The starting design was an antibody Fv modelled against a blue (type 1) copper domain-containing protein from Acetobacteraceae. All structures and binding changes described here were computational predictions, not observations.

Target: MSLPPMRRRELFAGAALTLAVIPAARAATARIVIDDYAFQPMELRIAAGTAVTWENRDSSPHNVVSSATPRVFRSRTMGTGEGFSFTFAEPGTYRYFCSLHPHMQAVVMVT

Starting design: VH: EVQLVQSGAEVKKPGSSVKVSCKASGYTFTDYLIHWVRQAPGQGLEWIGYIVPEDGIAKYAQKFQGRVTLTSDKSTSTAYMELSSLRSEDTAVYYCARGGETGLDLRVWGQGTTVTVSS VL: DIQMTQSPSSLSASVGDRVTITCRASEHIRNYLSWYQQKPGKVPKLLIYNANKLAEGVPSRFSGSGSGTDFTLTISSLQPEDVATYYCQHDWKDPLTFGQGTRLEIK

Residues are numbered sequentially along each chain. Heavy Leu33, Tyr50 and Val52 gathered around target Leu100, heavy Asp31 and Glu54 paired with target Arg74, and heavy Asp55 and Ile57 met target Thr77. Heavy Leu104 rested on target Pro102, while the light chain covered target Tyr37, His101 and His103.

## Variant 1: heavy 50 and 55, light 94

Heavy Tyr50 to Arg, heavy Asp55 to Pro and light Asp94 to Ser came together. The tyrosine had touched target Leu100, Asp55 had hydrogen-bonded to target Thr77, and Asp94 to target Tyr37 and His101. The combination was predicted to strongly disfavor binding. No reliable pose emerged, and no single substitution could be blamed.

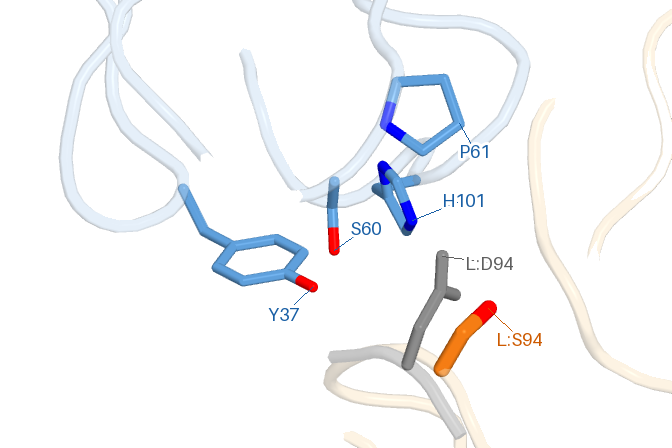
Light Asp94 to Ser on the earlier pose, with the old side chain gray, the new orange, and target Tyr37, Ser60, Pro61 and His101 blue. Here and below, any dashes link polar atoms that lie close in one sampled model; the discussion ignores those that don't recur across predictions.

## Variant 2: heavy 103, light 91 and 94

Heavy Gly103 to Asn and light Asp91 to Tyr replaced residues that had grazed target Pro102 and His103 respectively, while light Asp94 to Val replaced a partner of target His101. The modelled complex was greatly destabilized.

In a shifted pose, Asn103 and Tyr91 hydrogen-bonded to target Leu100 and Ser59, but Val94 found no lasting partner. Heavy Asp31 lost its salt bridge, and light Trp92 and Lys93 also lost interactions. These losses probably outweighed the new bonds.

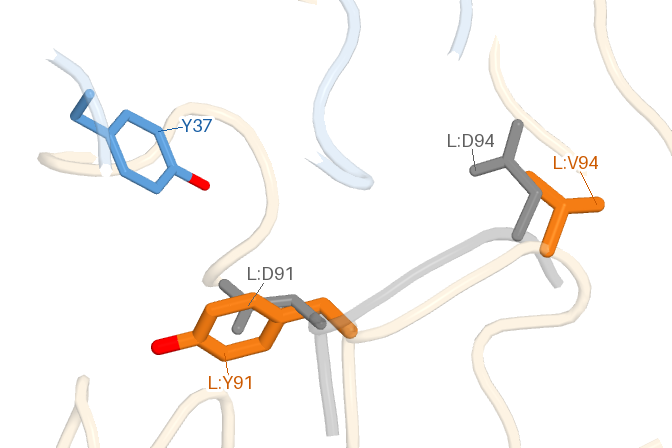
Light Asp94 to Val and Asp91 to Tyr near target Tyr37, with the old binder laid onto the new pose.

## Variant 3: heavy 33, 50 and 55, light 32

Heavy Leu33 to Tyr and Tyr50 to Arg changed two neighbors of target Leu100. Heavy Asp55 to Ile and light Tyr32 to His changed partners of target Thr77 and His103. The binder was predicted to be far less sticky and had no dependable placement. Bulk and charge beside a nonpolar leucine may have contributed.

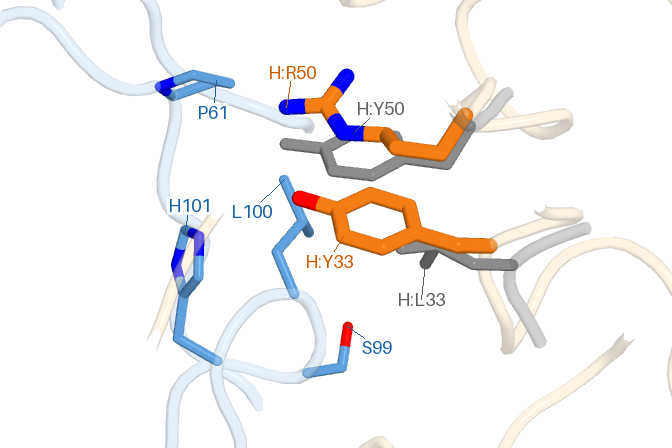
Heavy Leu33 to Tyr and Tyr50 to Arg on the earlier pose, with target Pro61, Ser99, Leu100 and His101.

## Variant 4: light 32

Light Tyr32 to Phe removed the hydroxyl from a CDR-L1 ring lying against target His103. Predicted binding was essentially no different. Phenylalanine kept the contact, suggesting that the hydroxyl added little. The working design retained tyrosine.

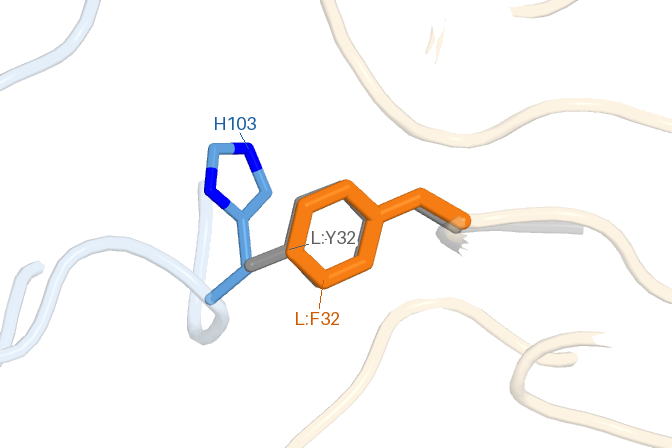
Light Tyr32 to Phe beside target His103.

## Variant 5: heavy 55 and 101, light 32 and 93

Heavy Asp55 to Glu lengthened the acid at target Thr77, and heavy Glu101 to Ser shortened a residue brushing target Arg71, Phe97 and Pro102. Light Tyr32 to Phe and Lys93 to Arg altered neighbors of target His103 and Tyr37. Relative to the working design, predicted affinity fell.

Yet Glu55 kept the hydrogen bonds and reached target Arg76, Arg93 added a salt bridge to target Asp36, Phe32 kept its packing, and Ser101 still brushed target Phe97. The contacts did not explain the decline.

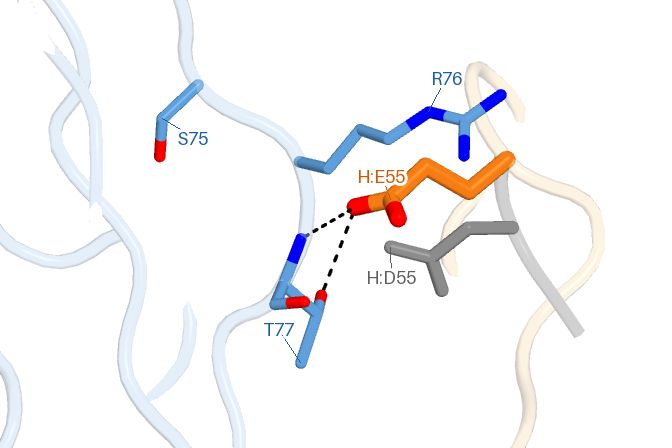
Heavy Asp55 to Glu with target Ser75, Arg76 and Thr77.

## Variant 6: heavy 50

Heavy Tyr50 to Phe trimmed the CDR-H2 side chain resting on target Leu100. Its computed influence on binding was neutral, and it was not kept. The ring still met the leucine, so nonpolar contact seemed to matter more than the hydroxyl.

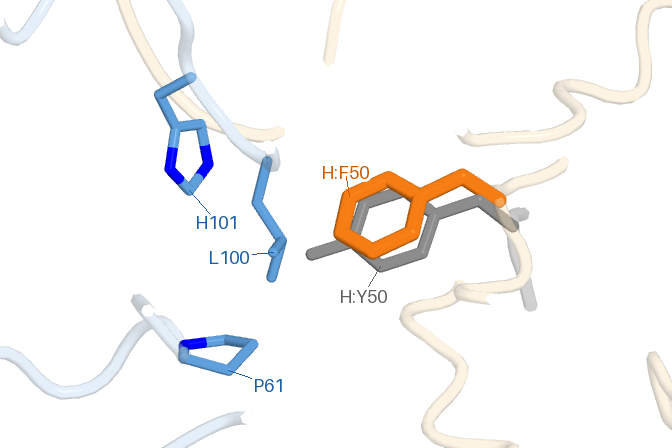
Heavy Tyr50 to Phe with target Pro61, Leu100 and His101.

## Variant 7: light 94

Light Asp94 to Ile replaced the CDR-L3 residue that had lain against target His101, hydrogen-bonded to it, and made a backbone hydrogen bond to target Tyr37. This alone severely destabilized the predicted complex, leaving no trustworthy pose. A carboxylate can accept a hydrogen bond from histidine, whereas isoleucine's side chain cannot, so the aspartate probably served as an anchor.

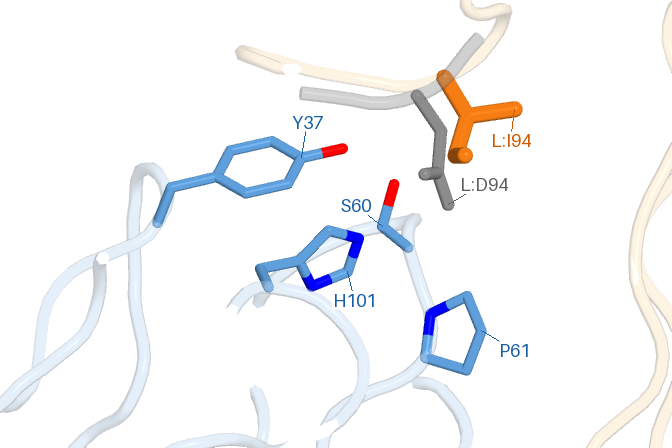
Light Asp94 to Ile on the earlier pose, with target Tyr37, Ser60, Pro61 and His101.

## Variant 8: heavy 55, 57 and 104, light 91

Heavy Asp55 to Glu and Ile57 to Gly changed both partners of target Thr77. Heavy Leu104 to Phe enlarged the residue on target Pro102, and light Asp91 to Glu extended one skimming target His103. The model made this binder much less sticky and could not place it with confidence. Losing the isoleucine's packing was one possible cause among several.

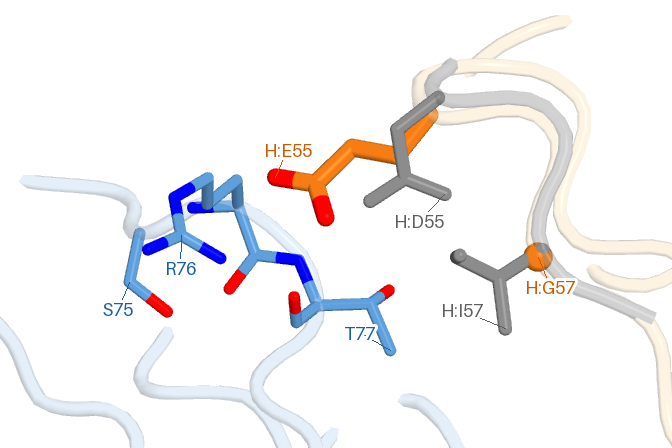
Heavy Asp55 to Glu and Ile57 to Gly on the earlier pose, with target Ser75, Arg76 and Thr77.

## Variant 9: heavy 101

Heavy Glu101 to Trp put a large ring at a CDR-H3 position in faint contact with target Arg71, Phe97 and Pro102. On this prediction, binding was about the same, and glutamate stayed. Tryptophan only grazed target Arg71, apparently burying little. New contacts from heavy Ile57 to target Pro61 and light Lys93 to target Asp36 brought no net benefit.

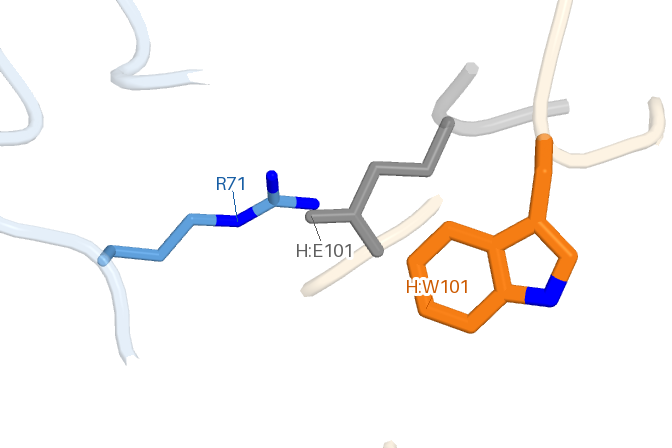
Heavy Glu101 to Trp near target Arg71, with the old binder laid onto the new pose.

## Variant 10: heavy 30 and 55, light 32 and 94

Heavy Thr30 to Asp added charge at the fringe of target Arg74. Heavy Asp55 to Ser, light Tyr32 to Ser and light Asp94 to Ser shrank partners of target Thr77, His103 and His101 respectively. Computed affinity dropped far below that of the working design, with no credible pose. The serines may have been too short to preserve those contacts.

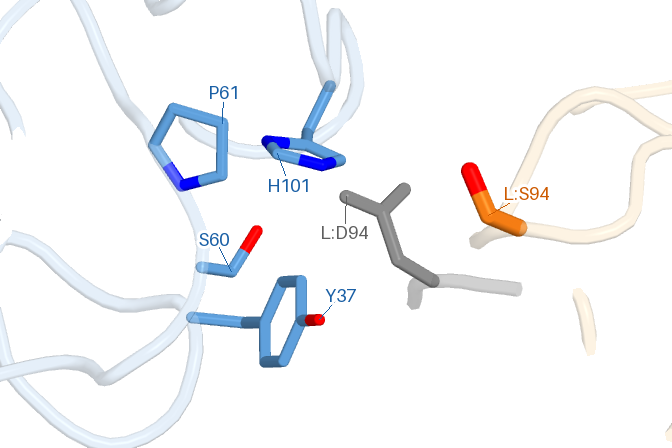
Light Asp94 to Ser with target Tyr37, Ser60, Pro61 and His101.

## Variant 11: heavy 30

Heavy Thr30 to Ser removed a methyl group from a CDR-H1 residue that had scarcely reached target Arg74. The substitution was predicted to favor binding, and this variant became the working design.

Ser30 hydrogen-bonded to that arginine, perhaps because an unbranched side chain could orient more freely. Heavy Asp31 and Glu101 also gained backbone hydrogen bonds to target Arg71 and Gln105 respectively.

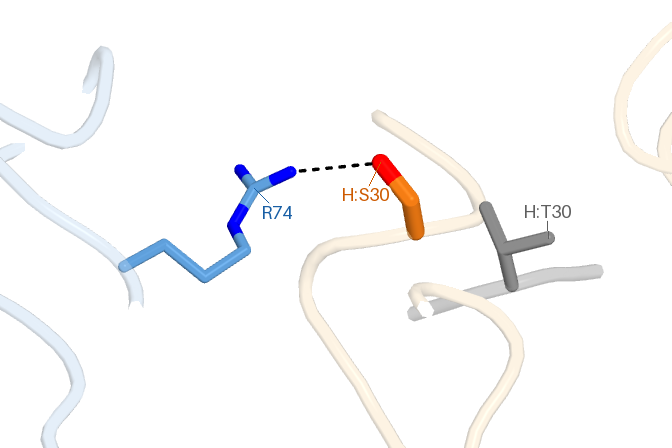
Heavy Thr30 to Ser beside target Arg74.

## Variant 12: heavy 103 and 104, light 94

Heavy Gly103 to Asp and Leu104 to Phe enlarged residues that now lightly touched target Pro102, while light Asp94 to Thr replaced the acid bonded to target His101. The computed complex was much less stable, its pose was uncertain, and the variant was dropped. Losing Asp94 was a plausible cause, although crowding in CDR-H3 could have contributed.

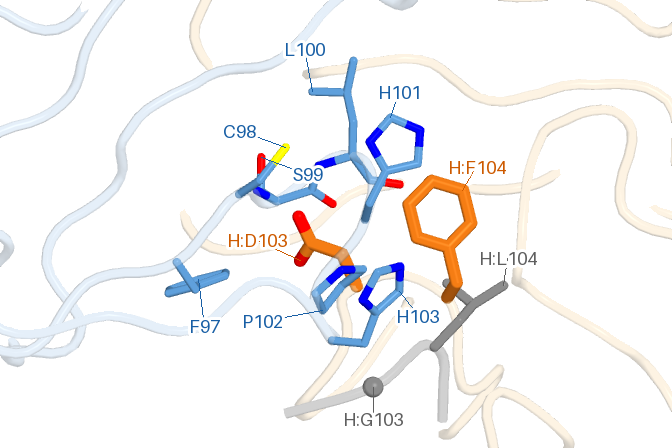
Heavy Gly103 to Asp and Leu104 to Phe on the earlier pose, with target Phe97 through His103.

## Variant 13: heavy 57

Heavy Ile57 to Tyr introduced a ring where CDR-H2 leaned on target Thr77. The modelled binder was about as sticky as before, so isoleucine stayed. Tyrosine spanned target Pro61 and Thr77, and heavy Leu104 settled against target Pro102. However, the backbone bonds gained with heavy Ser30 disappeared, as did packing between heavy Glu101 and target Phe97, possibly cancelling the gains.

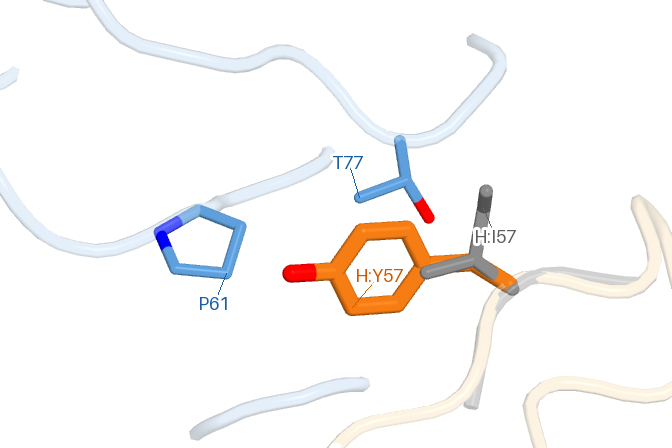
Heavy Ile57 to Tyr with target Pro61 and Thr77.

## Variant 14: heavy 30, 31, 54 and 105

The heavy chain received Ser30 to Thr, Asp31 to Glu, Glu54 to Phe and Asp105 to Gly. The first three had all engaged target Arg74, Asp31 had also paired with target Arg71, and Asp105 had made no consistent contact. Predicted binding became stronger, and all four entered the working design.

Glu31 bridged both arginines, and Thr30 made a backbone hydrogen bond to target Arg74. Phe54 packed against that arginine without the former salt bridge, plausibly because aromatic faces attract cations. Gly105 stayed out of contact but may have relaxed CDR-H3, where heavy Leu104 now pressed against target Pro102 and His103. Light Asp94 also regained its backbone bond to target Tyr37. The credit could not be divided.

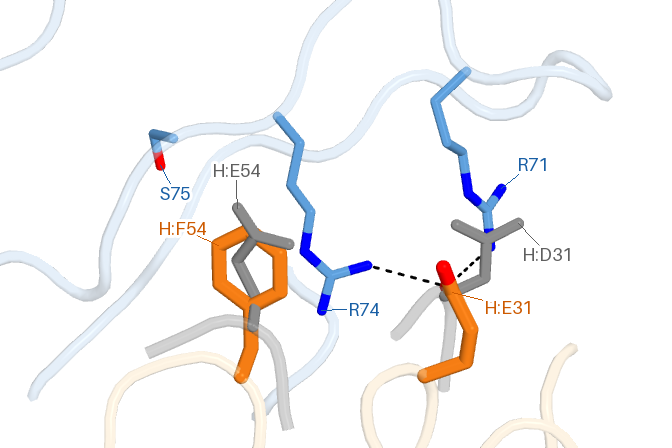
Heavy Asp31 to Glu and Glu54 to Phe with target Arg71, Arg74 and Ser75.

## Variant 15: heavy 57, 101 and 103

Heavy Ile57 to Tyr returned alongside heavy Glu101 to Gly and Gly103 to Glu. Ile57 had rested on target Thr77, Glu101 had formed a salt bridge with target Arg71, and Gly103 had lacked a stable partner. Expected affinity rose above that of the working design, and all three were kept.

Tyr57 covered target Pro61 and Thr77, Gly101 formed a backbone-to-backbone hydrogen bond with target Ser99, and Glu103 merely brushed target Pro102. Glycine may have let the loop approach more closely. Tyrosine alone had been neutral earlier, so the gain probably depended on the accompanying changes.

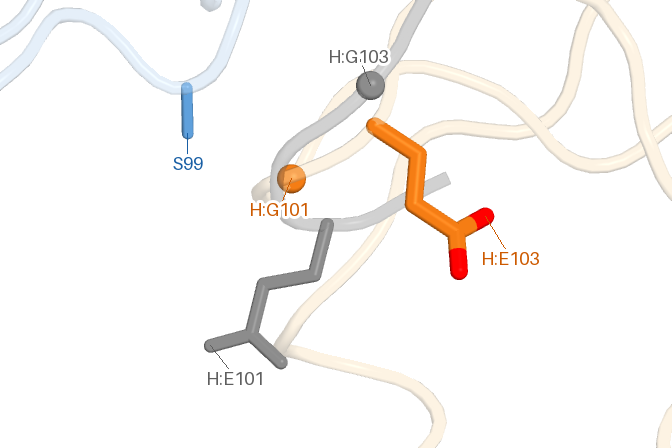
Heavy Glu101 to Gly and Gly103 to Glu near target Ser99, with the old binder laid onto the new pose.

## What the predictions favored

Variant 15 was the best design overall, with a confidently modelled interface and far better predicted binding than the start. It carried heavy Glu31, Phe54, Tyr57, Gly101, Glu103 and Gly105, with the light chain unchanged.

Final design: VH: EVQLVQSGAEVKKPGSSVKVSCKASGYTFTEYLIHWVRQAPGQGLEWIGYIVPFDGYAKYAQKFQGRVTLTSDKSTSTAYMELSSLRSEDTAVYYCARGGGTELGLRVWGQGTTVTVSS VL: DIQMTQSPSSLSASVGDRVTITCRASEHIRNYLSWYQQKPGKVPKLLIYNANKLAEGVPSRFSGSGSGTDFTLTISSLQPEDVATYYCQHDWKDPLTFGQGTRLEIK

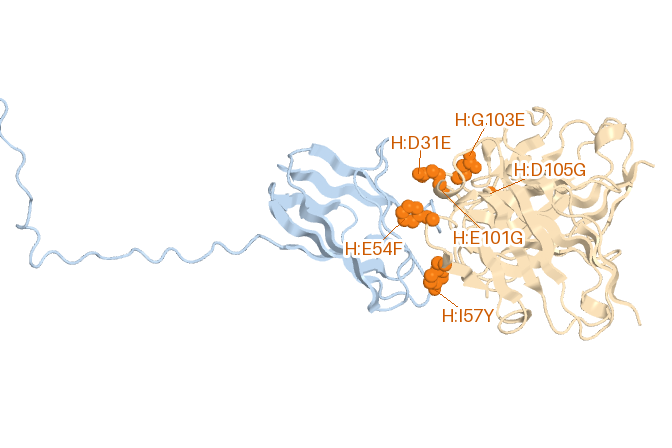
The final complex, with the target pale blue, the binder pale orange and side chains differing from the start as orange spheres.

The predictions favored aspartate at light 94, facing target His101, and nonpolar surfaces at heavy 33, 50 and 52 around target Leu100. Tyrosine and phenylalanine served about equally at heavy 50, and at light 32, which joined light Trp92 against target His103. Within combinations, the predictions favored glutamate at heavy 31 for target Arg71 and Arg74, aromatic rings at heavy 54 and 57, and a glycine-rich CDR-H3 that reached target Ser99 while keeping heavy Leu104 on target Pro102.

The clearest thing to avoid was replacing light Asp94. Replacing heavy Asp55, or placing arginine at heavy 50 or phenylalanine at heavy 104, also always accompanied weaker predicted binding, although none of these was tested alone.